Scientist: The target is a tetratricopeptide repeat protein from Fischerella thermalis: MNRGIAYYRQGKYDLAIADYNQTLSINSKSVDAYINRGIAYRRQGKYKLAIADYHRAISFTNTTCHTAFYQNKSDHT

The starting binder is a nanobody: QVKLQESGGGLVQPGESLTLSCAVSVRTFGDLLIGWYRQAPGKQREMVASILNDGYTSYLDSVKGRFTVSRDNTKNTVKLQMNSLKPEDTAIYYCNALLIYLGGADAYWGQGTQVTVSS

Structure prediction before any mutation:
């Protein structure tokens, strides 16, 4: 993943995405990898793919039955 | 700091309309995805509609043509217009804010607002 971020900062979005794909092949629930791939897709103008990755990342942030936990963390501060 | 507050839920008859509002107080220079999710009893939470900070919208297939997500001109409120409501739309509706940055994101959820469409 760190190499993918370096590729992204160089504007090498295809190489960045390839590294994020490798991260996801090892950990299919990596929130950070989905987010970073979505960002690269958005820079390529691939909005549908970006949005799908963002929603996939959200689905792994286990906050559904923990609305009270979310509120206890004071995310409003 | 990010603050989310939903409003506009209630009990309605089939075919009626509701407008949900999410007051989003956020300070970010990065991308922002605001979404509406819903969870009915015994079902998994599902995305209903979302809007990116540049205006790109996405919808669950079963609500396309009935629901519209929009951002207020002040950009402090995201609204979900729900028309032609059906009993299967009954759920708790949650506002979500995803602050997106290279290396990750921060996700924030509201407490939810109940929408009940009588059967």
């Amino acid at each position: 993943m760190n190499r993918g971020i370096a590729y992204y900062r160089q504007g090498k979005y295809d190489l960045a995405i390839a590294d994020y794909n490798q991260t996801l092949s090892i950990n299919s629930k990596s929130v950070d990898a989905y987010i970073n791939r979505g960002i690269a897709y958005r820079r390529q103008g691939k909005y549908k793919l970006a949005i799908a990755d963002y929603h996939r990342a959200i689905s792994f942030t286990n906050t559904t039955c923990h609305t009270a936990f979310y509120q206890n963390k004071s995310d409003h501060t | 700091q990010v603050k989310l507050q939903e409003s506009g839920g209630g009990l309605v008859q089939p075919g009626e309309s509701l407008t949900l509002s999410c007051a989003v107080s956020v300070r970010t220079f990065g991308d922002l995805l605001i979404g509406w999710y819903r969870q009915a009893p015994g079902k998994q939470r599902e995305m209903v509609a979302s809007i990116l900070n540049d205006g790109y919208t996405s919808y669950l297939d079963s609500v396309k043509g009935r629901f519209t997500v929009s951002r207020d001109n002040t950009k402090n409120t995201v609204k979900l217009q729900m028309n032609s409501l059906k009993p299967e739309d009954t759920a708790i509706y949650y506002c979500n804010a995803l602050l997106i940055y290279l290396g990750g994101a921060d996700a924030y959820w509201g407490q939810g607002t109940q929408v009940t469409v009588s059967s």

Where do they meet?

Colleague: Mostly along the target's helices. Numbering each chain sequentially, without an antibody scheme, the binder's CDR2 lies by target R42, Y47 and I51, its framework meets H55 and I58, and CDR3 reaches across I35 and I39 toward I5 and Y8. All structures and outcomes here are computed predictions, untested by experiment.

Scientist: Each step mutates the best binder so far, the parent. Does L to F at position 98, in CDR3, make it less effective?

Colleague: Yes, it is predicted to be less effective. Leucine rests against target Y54 and I58. Phenylalanine keeps those and adds I35 and A57, so lost contacts don't explain this. The rigid ring may fit less comfortably.

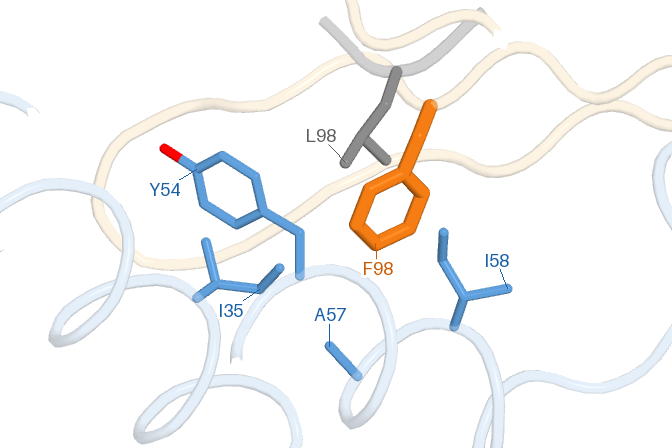
L to F at position 98 near target I35, Y54, A57 and I58, with the old side chain gray, the new one orange and target residues blue. Only one of the repeated predictions is pictured each time, with dashes for its possible hydrogen bonds; the text counts only contacts that most of the models share.

Scientist: Is A to G at position 105, also in CDR3, tolerated without loss of affinity?

Colleague: Yes, and predicted affinity even improves, making this the parent. Alanine leans on target I35, whereas glycine only grazes D32 and I35. The binder repositions, so perhaps a smaller, more flexible residue lets the loop settle better.

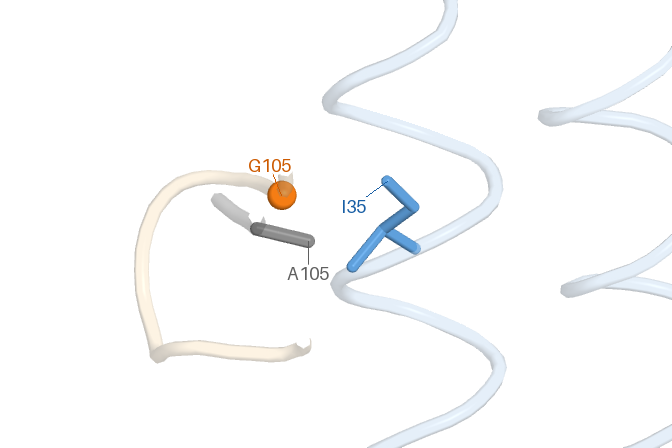
A to G at position 105, beside target I35.

Scientist: Does I to N at position 100 gain or lose affinity?

Colleague: It loses affinity in the prediction. Isoleucine bridges target I39 and Y54, while asparagine keeps only I39. The binder moves, bringing its L32 against those residues but breaking the salt bridge from its D31 to target R42. A polar amide probably suits this greasy patch poorly.

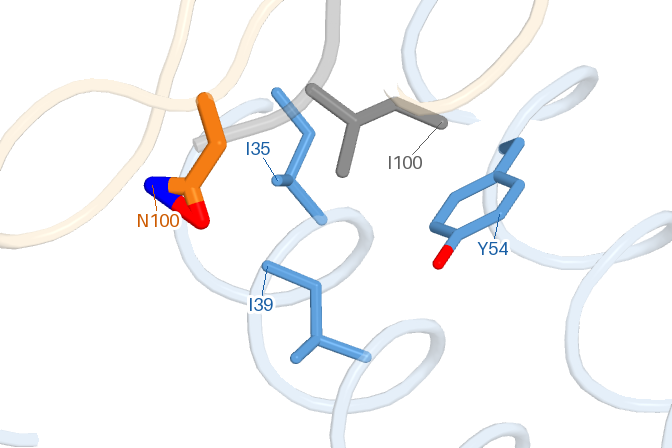
I to N at position 100, with target I35, I39 and Y54.

Scientist: Take S to I at position 58, L to S at 102, G to Y at 105 and Y to F at 108. Is that a stronger binder?

Colleague: No, it is predicted to be far weaker. The new isoleucine meets target K48 and I51, the phenylalanine finds C65, and the tyrosine touches V31 and I35 and hydrogen bonds to D32. But serine gives up leucine's hold on target I5, Y8 and R9, and the binder shifts, losing its G103 backbone bond to N36. No mutation can be blamed individually.

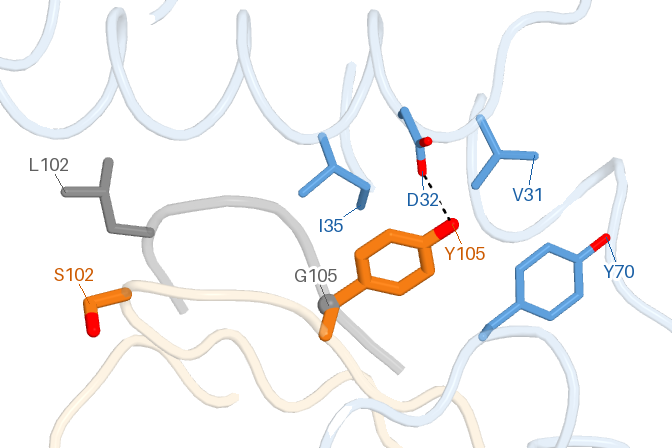
L to S at position 102 and G to Y at 105, with the old binder laid onto the new pose near target V31, D32, I35 and Y70.

Scientist: With D to Y at position 54 and A to K at 107, would it bind less well than the parent?

Colleague: Yes, less well, by prediction. The binder's D54 forms a salt bridge with target R42 and a hydrogen bond with Y47. Tyrosine still hydrogen bonds to R42 but has no charge. Lysine keeps alanine's contact with target T61 and adds V31. As the binder resettles, its Y37 leaves H55 and its D31 salt bridge breaks. Lost charge pairing is a plausible cause.

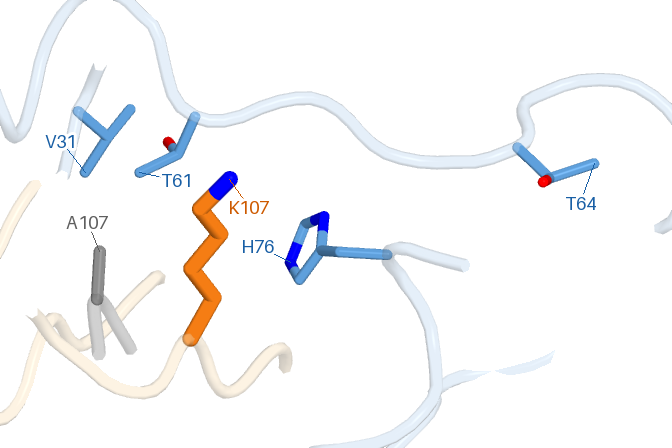
A to K at position 107, with target V31, T61, T64 and H76.

Scientist: Are F to P at position 29 and A to N at 107 likely to hurt the interaction?

Colleague: No, the predicted interaction stays about the same, so the parent stands. Neither residue at 29, in CDR1, steadily touches the target. Asparagine hydrogen bonds to target T61 and touches I58, without evident benefit.

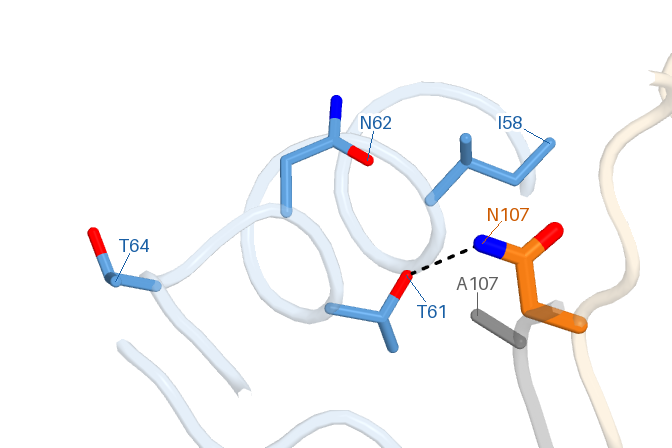
A to N at position 107, with target I58, T61, N62 and T64.

Scientist: Do F to P at position 29, N to S at 53, Y to R at 101 and L to I at 102 make it less effective?

Colleague: No, it is modelled as more effective, and all of them carry forward. Proline stays off the target, serine preserves the hydrogen bond to target R42, and residue 101 still only skims I35, N36 and I39. Isoleucine keeps target I5 and Y8, trading R9 for N36 and I39. Its branched shape may fit better, though this step doesn't isolate it.

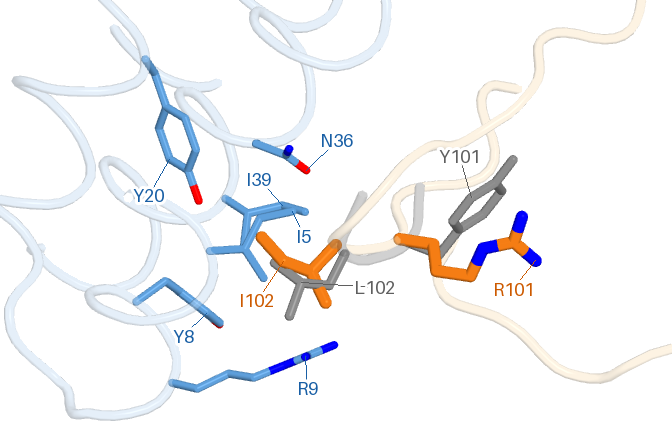
L to I at position 102 and Y to R at 101, with target I5, Y8, R9, Y20, N36 and I39.

Scientist: Are S to R at position 50 and Y to R at 56, both in CDR2, tolerated?

Colleague: No, predicted affinity is lost. Arginine at 50 hydrogen bonds to target H55 just as serine does. At 56, tyrosine covers target Y47 and I51, but arginine reaches only Y47. The binder also slides, pulling its Y37 off H55. Extra positive charge near target K48 may be unwelcome.

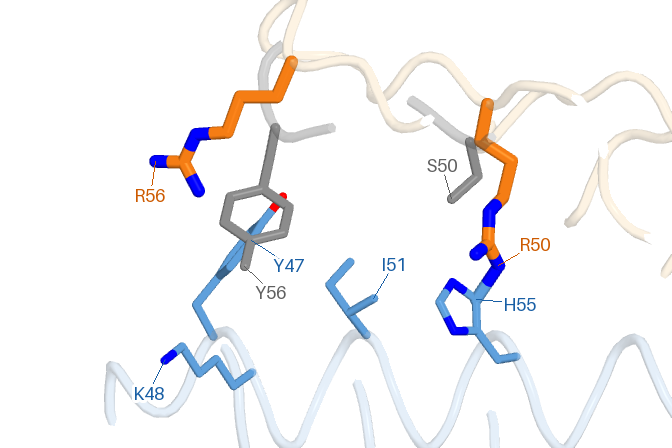
Y to R at position 56 and S to R at 50, with target Y47, K48, I51 and H55.

Scientist: Does affinity rise or fall with L to F at position 52, D to N at 54, Y to H at 56 and R to N at 101?

Colleague: It falls sharply in the prediction. Phenylalanine keeps target Y47, I51 and Y54 but loses R42. Asparagine at 54 retains the Y47 hydrogen bond without the R42 salt bridge, and histidine lets go of I51. Residue 101 remains peripheral. The binder shifts, and the combined loosening around R42 and I51 probably matters.

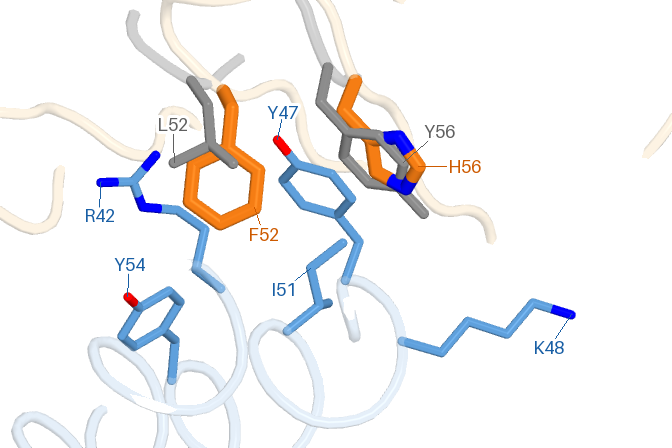
L to F at position 52 and Y to H at 56, with target R42, Y47, K48, I51 and Y54.

Scientist: Does I to K at position 102 give a stronger binder?

Colleague: No, a weaker one is predicted. Isoleucine nestles among target I5, Y8, N36 and I39, and lysine holds only Y8. This lone mutation suggests the recess prefers a compact hydrophobic side chain to a long charged one.

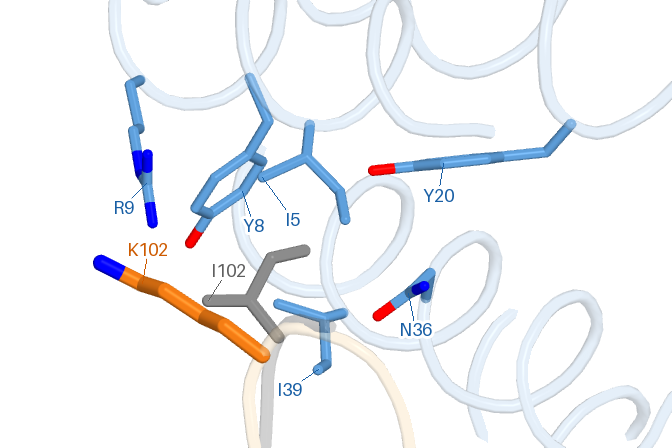
I to K at position 102, with target I5, Y8, R9, Y20, N36 and I39.

Scientist: Would Y to R at position 56 with Y to F at 108 bind less well?

Colleague: Yes, it is expected to bind less well. Residue 108 has no steady contact either way, while arginine again loses target I51. In the altered pose, the binder's G104 gains a backbone bond to N36, but its L52 and D54 lose interactions with target Y47. Position 56 is the likelier cause.

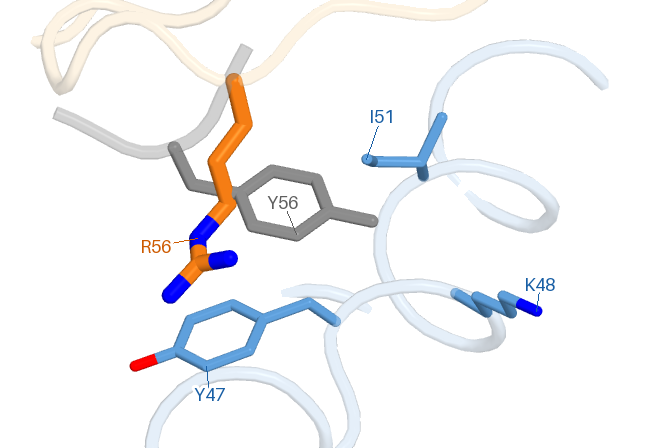
Y to R at position 56, with target Y47, K48 and I51.

Scientist: Is L to G at position 33, in CDR1, likely to hurt?

Colleague: Yes, the prediction is that it hurts. Leucine lies against target Y54, and glycine has no side chain to replace it, probably leaving a gap. New contacts between the binder's R45 and target H66 don't make up the loss.

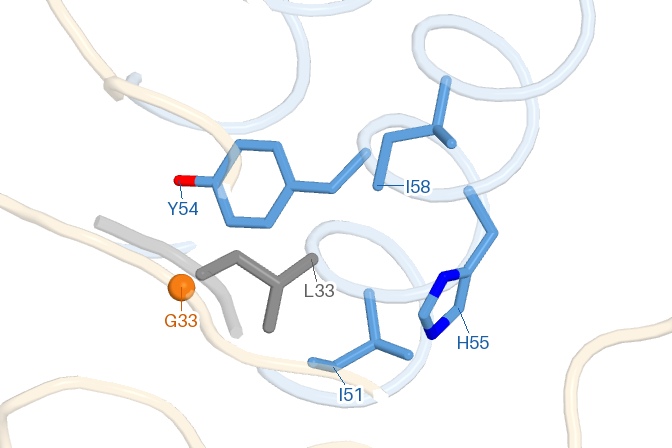
L to G at position 33, with target I51, Y54, H55 and I58.

Scientist: Does G to D at position 103 make the binder less effective?

Colleague: No, it is computed to be about equally effective, and the parent stays. Glycine's backbone hydrogen bond to target N36 disappears and aspartate finds no steady partner, so that bond seems dispensable.

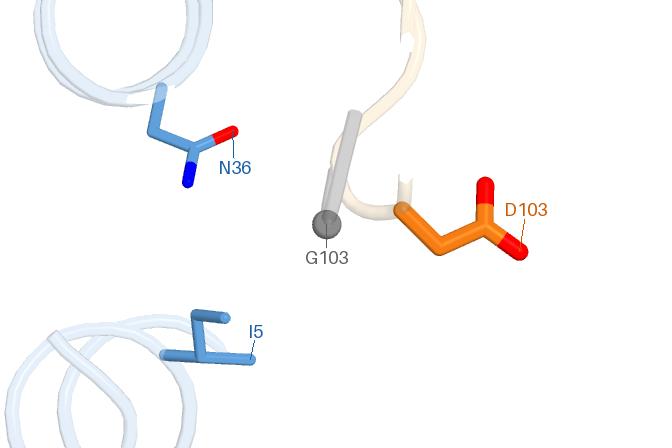
G to D at position 103, with target I5 and N36.

Scientist: Can it tolerate D to S at position 31, D to N at 54, L to S at 98 and R to S at 101?

Colleague: No, much of the predicted affinity is lost. Removing the aspartates ends the salt bridging to target R42. Leucine 98 spans target I35, Y54 and I58 in this parent, while serine keeps only I58. Residue 101 still just brushes the surface. The binder reorients, and both the charged and hydrophobic losses could contribute.

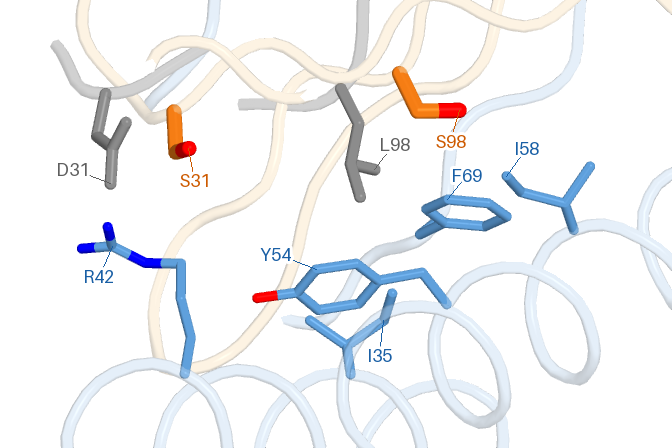
L to S at position 98 and D to S at 31, with target I35, R42, Y54, I58 and F69.

Scientist: Does L to G at position 98 with G to H at 104 gain or lose affinity?

Colleague: It loses heavily in the prediction. Glycine abandons target I35 and Y54 and hardly reaches I58, and the binder shifts. Histidine only grazes target D32, where the old glycine grazes D32 and N36. Although the mutations come together, the phenylalanine and serine results also suggest that leucine's size and shape suit 98.

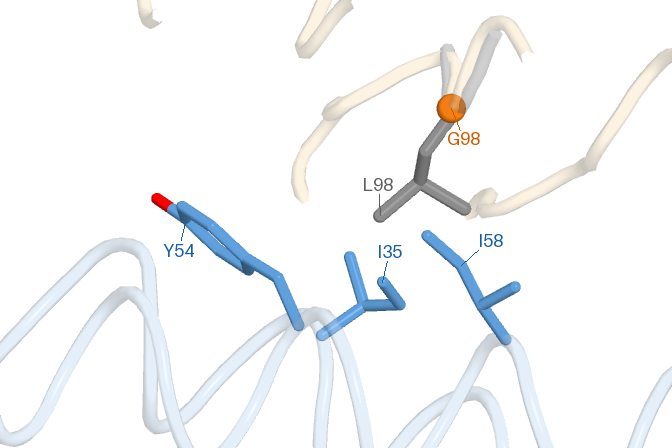
L to G at position 98, with target I35, Y54 and I58.

Scientist: Do S to D at position 53 and Y to F at 56 make a stronger binder?

Colleague: No, it is modelled as weaker. Aspartate turns a hydrogen bond with target R42 into a salt bridge, and phenylalanine keeps Y47 and I51, so the contacts don't explain it. Crowding another acid beside the binder's D54 might be costly, or the tyrosine hydroxyl might matter.

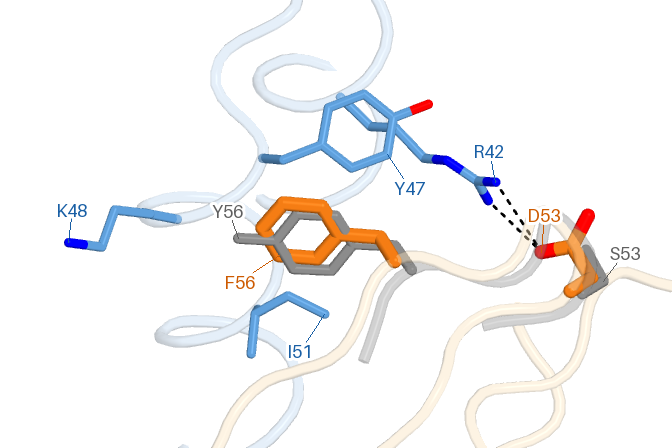
Y to F at position 56 and S to D at 53, with target R42, Y47, K48 and I51.

Scientist: Would G to R at position 103 with G to N at 104 bind less well than the parent?

Colleague: No, it is predicted to bind better, and both are kept. Arginine exchanges glycine's backbone bond to target N36 for a hydrogen bond to N2. Residue 104 goes from grazing target D32 to a backbone hydrogen bond with it, and the binder's I102 now bonds to N36 through its backbone. This network may steady the loop, though neither mutation can take sole credit.

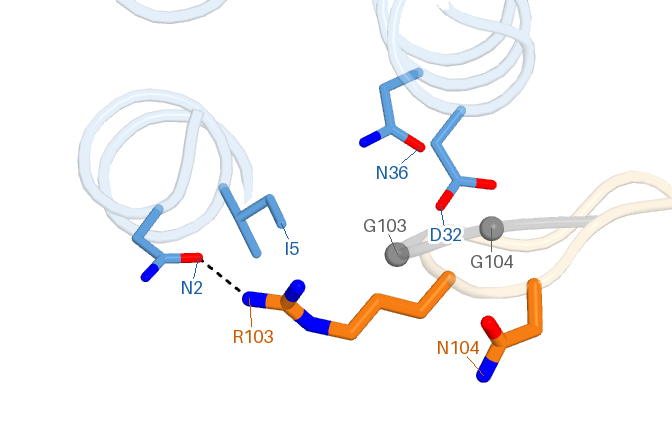
G to R at position 103 and G to N at 104, with target N2, I5, D32 and N36.

Scientist: Which design comes out best overall?

Colleague: That one, predicted to bind far better than the start, with a confidently modelled interface. It carries P29, S53, R101, I102, R103, N104 and G105: QVKLQESGGGLVQPGESLTLSCAVSVRTPGDLLIGWYRQAPGKQREMVASILSDGYTSYLDSVKGRFTVSRDNTKNTVKLQMNSLKPEDTAIYYCNALLIRIRNGDAYWGQGTQVTVSS

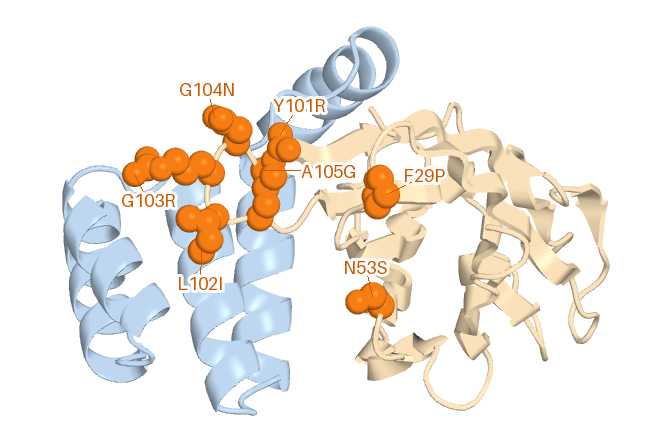
The whole final complex, with the target pale blue, the binder pale orange and side chains that differ from the start as orange spheres.

Scientist: So what does this target want from a binder?

Colleague: The predictions favor aliphatic side chains along its hydrophobic face: binder L33, L98 and I100 around target Y54, and I102 among I5, Y8 and I39. They favor keeping D31 and D54 paired with target R42, and L52 and Y56 over Y47 and I51, though that evidence comes from combined mutations. Framework Y37, M47 and W109 cover target H55 and I58 throughout the best design's interface. In CDR3, glycine at 105 and hydrogen bonds to target N2, D32 and N36 are favored.

The predictions argue against polar or charged residues at 100 and 102, shrinking 33, resizing 98, putting arginine at 56 and removing the acids facing R42. Added contacts alone don't reliably improve predicted binding, especially when the binder shifts and gives up those it already has.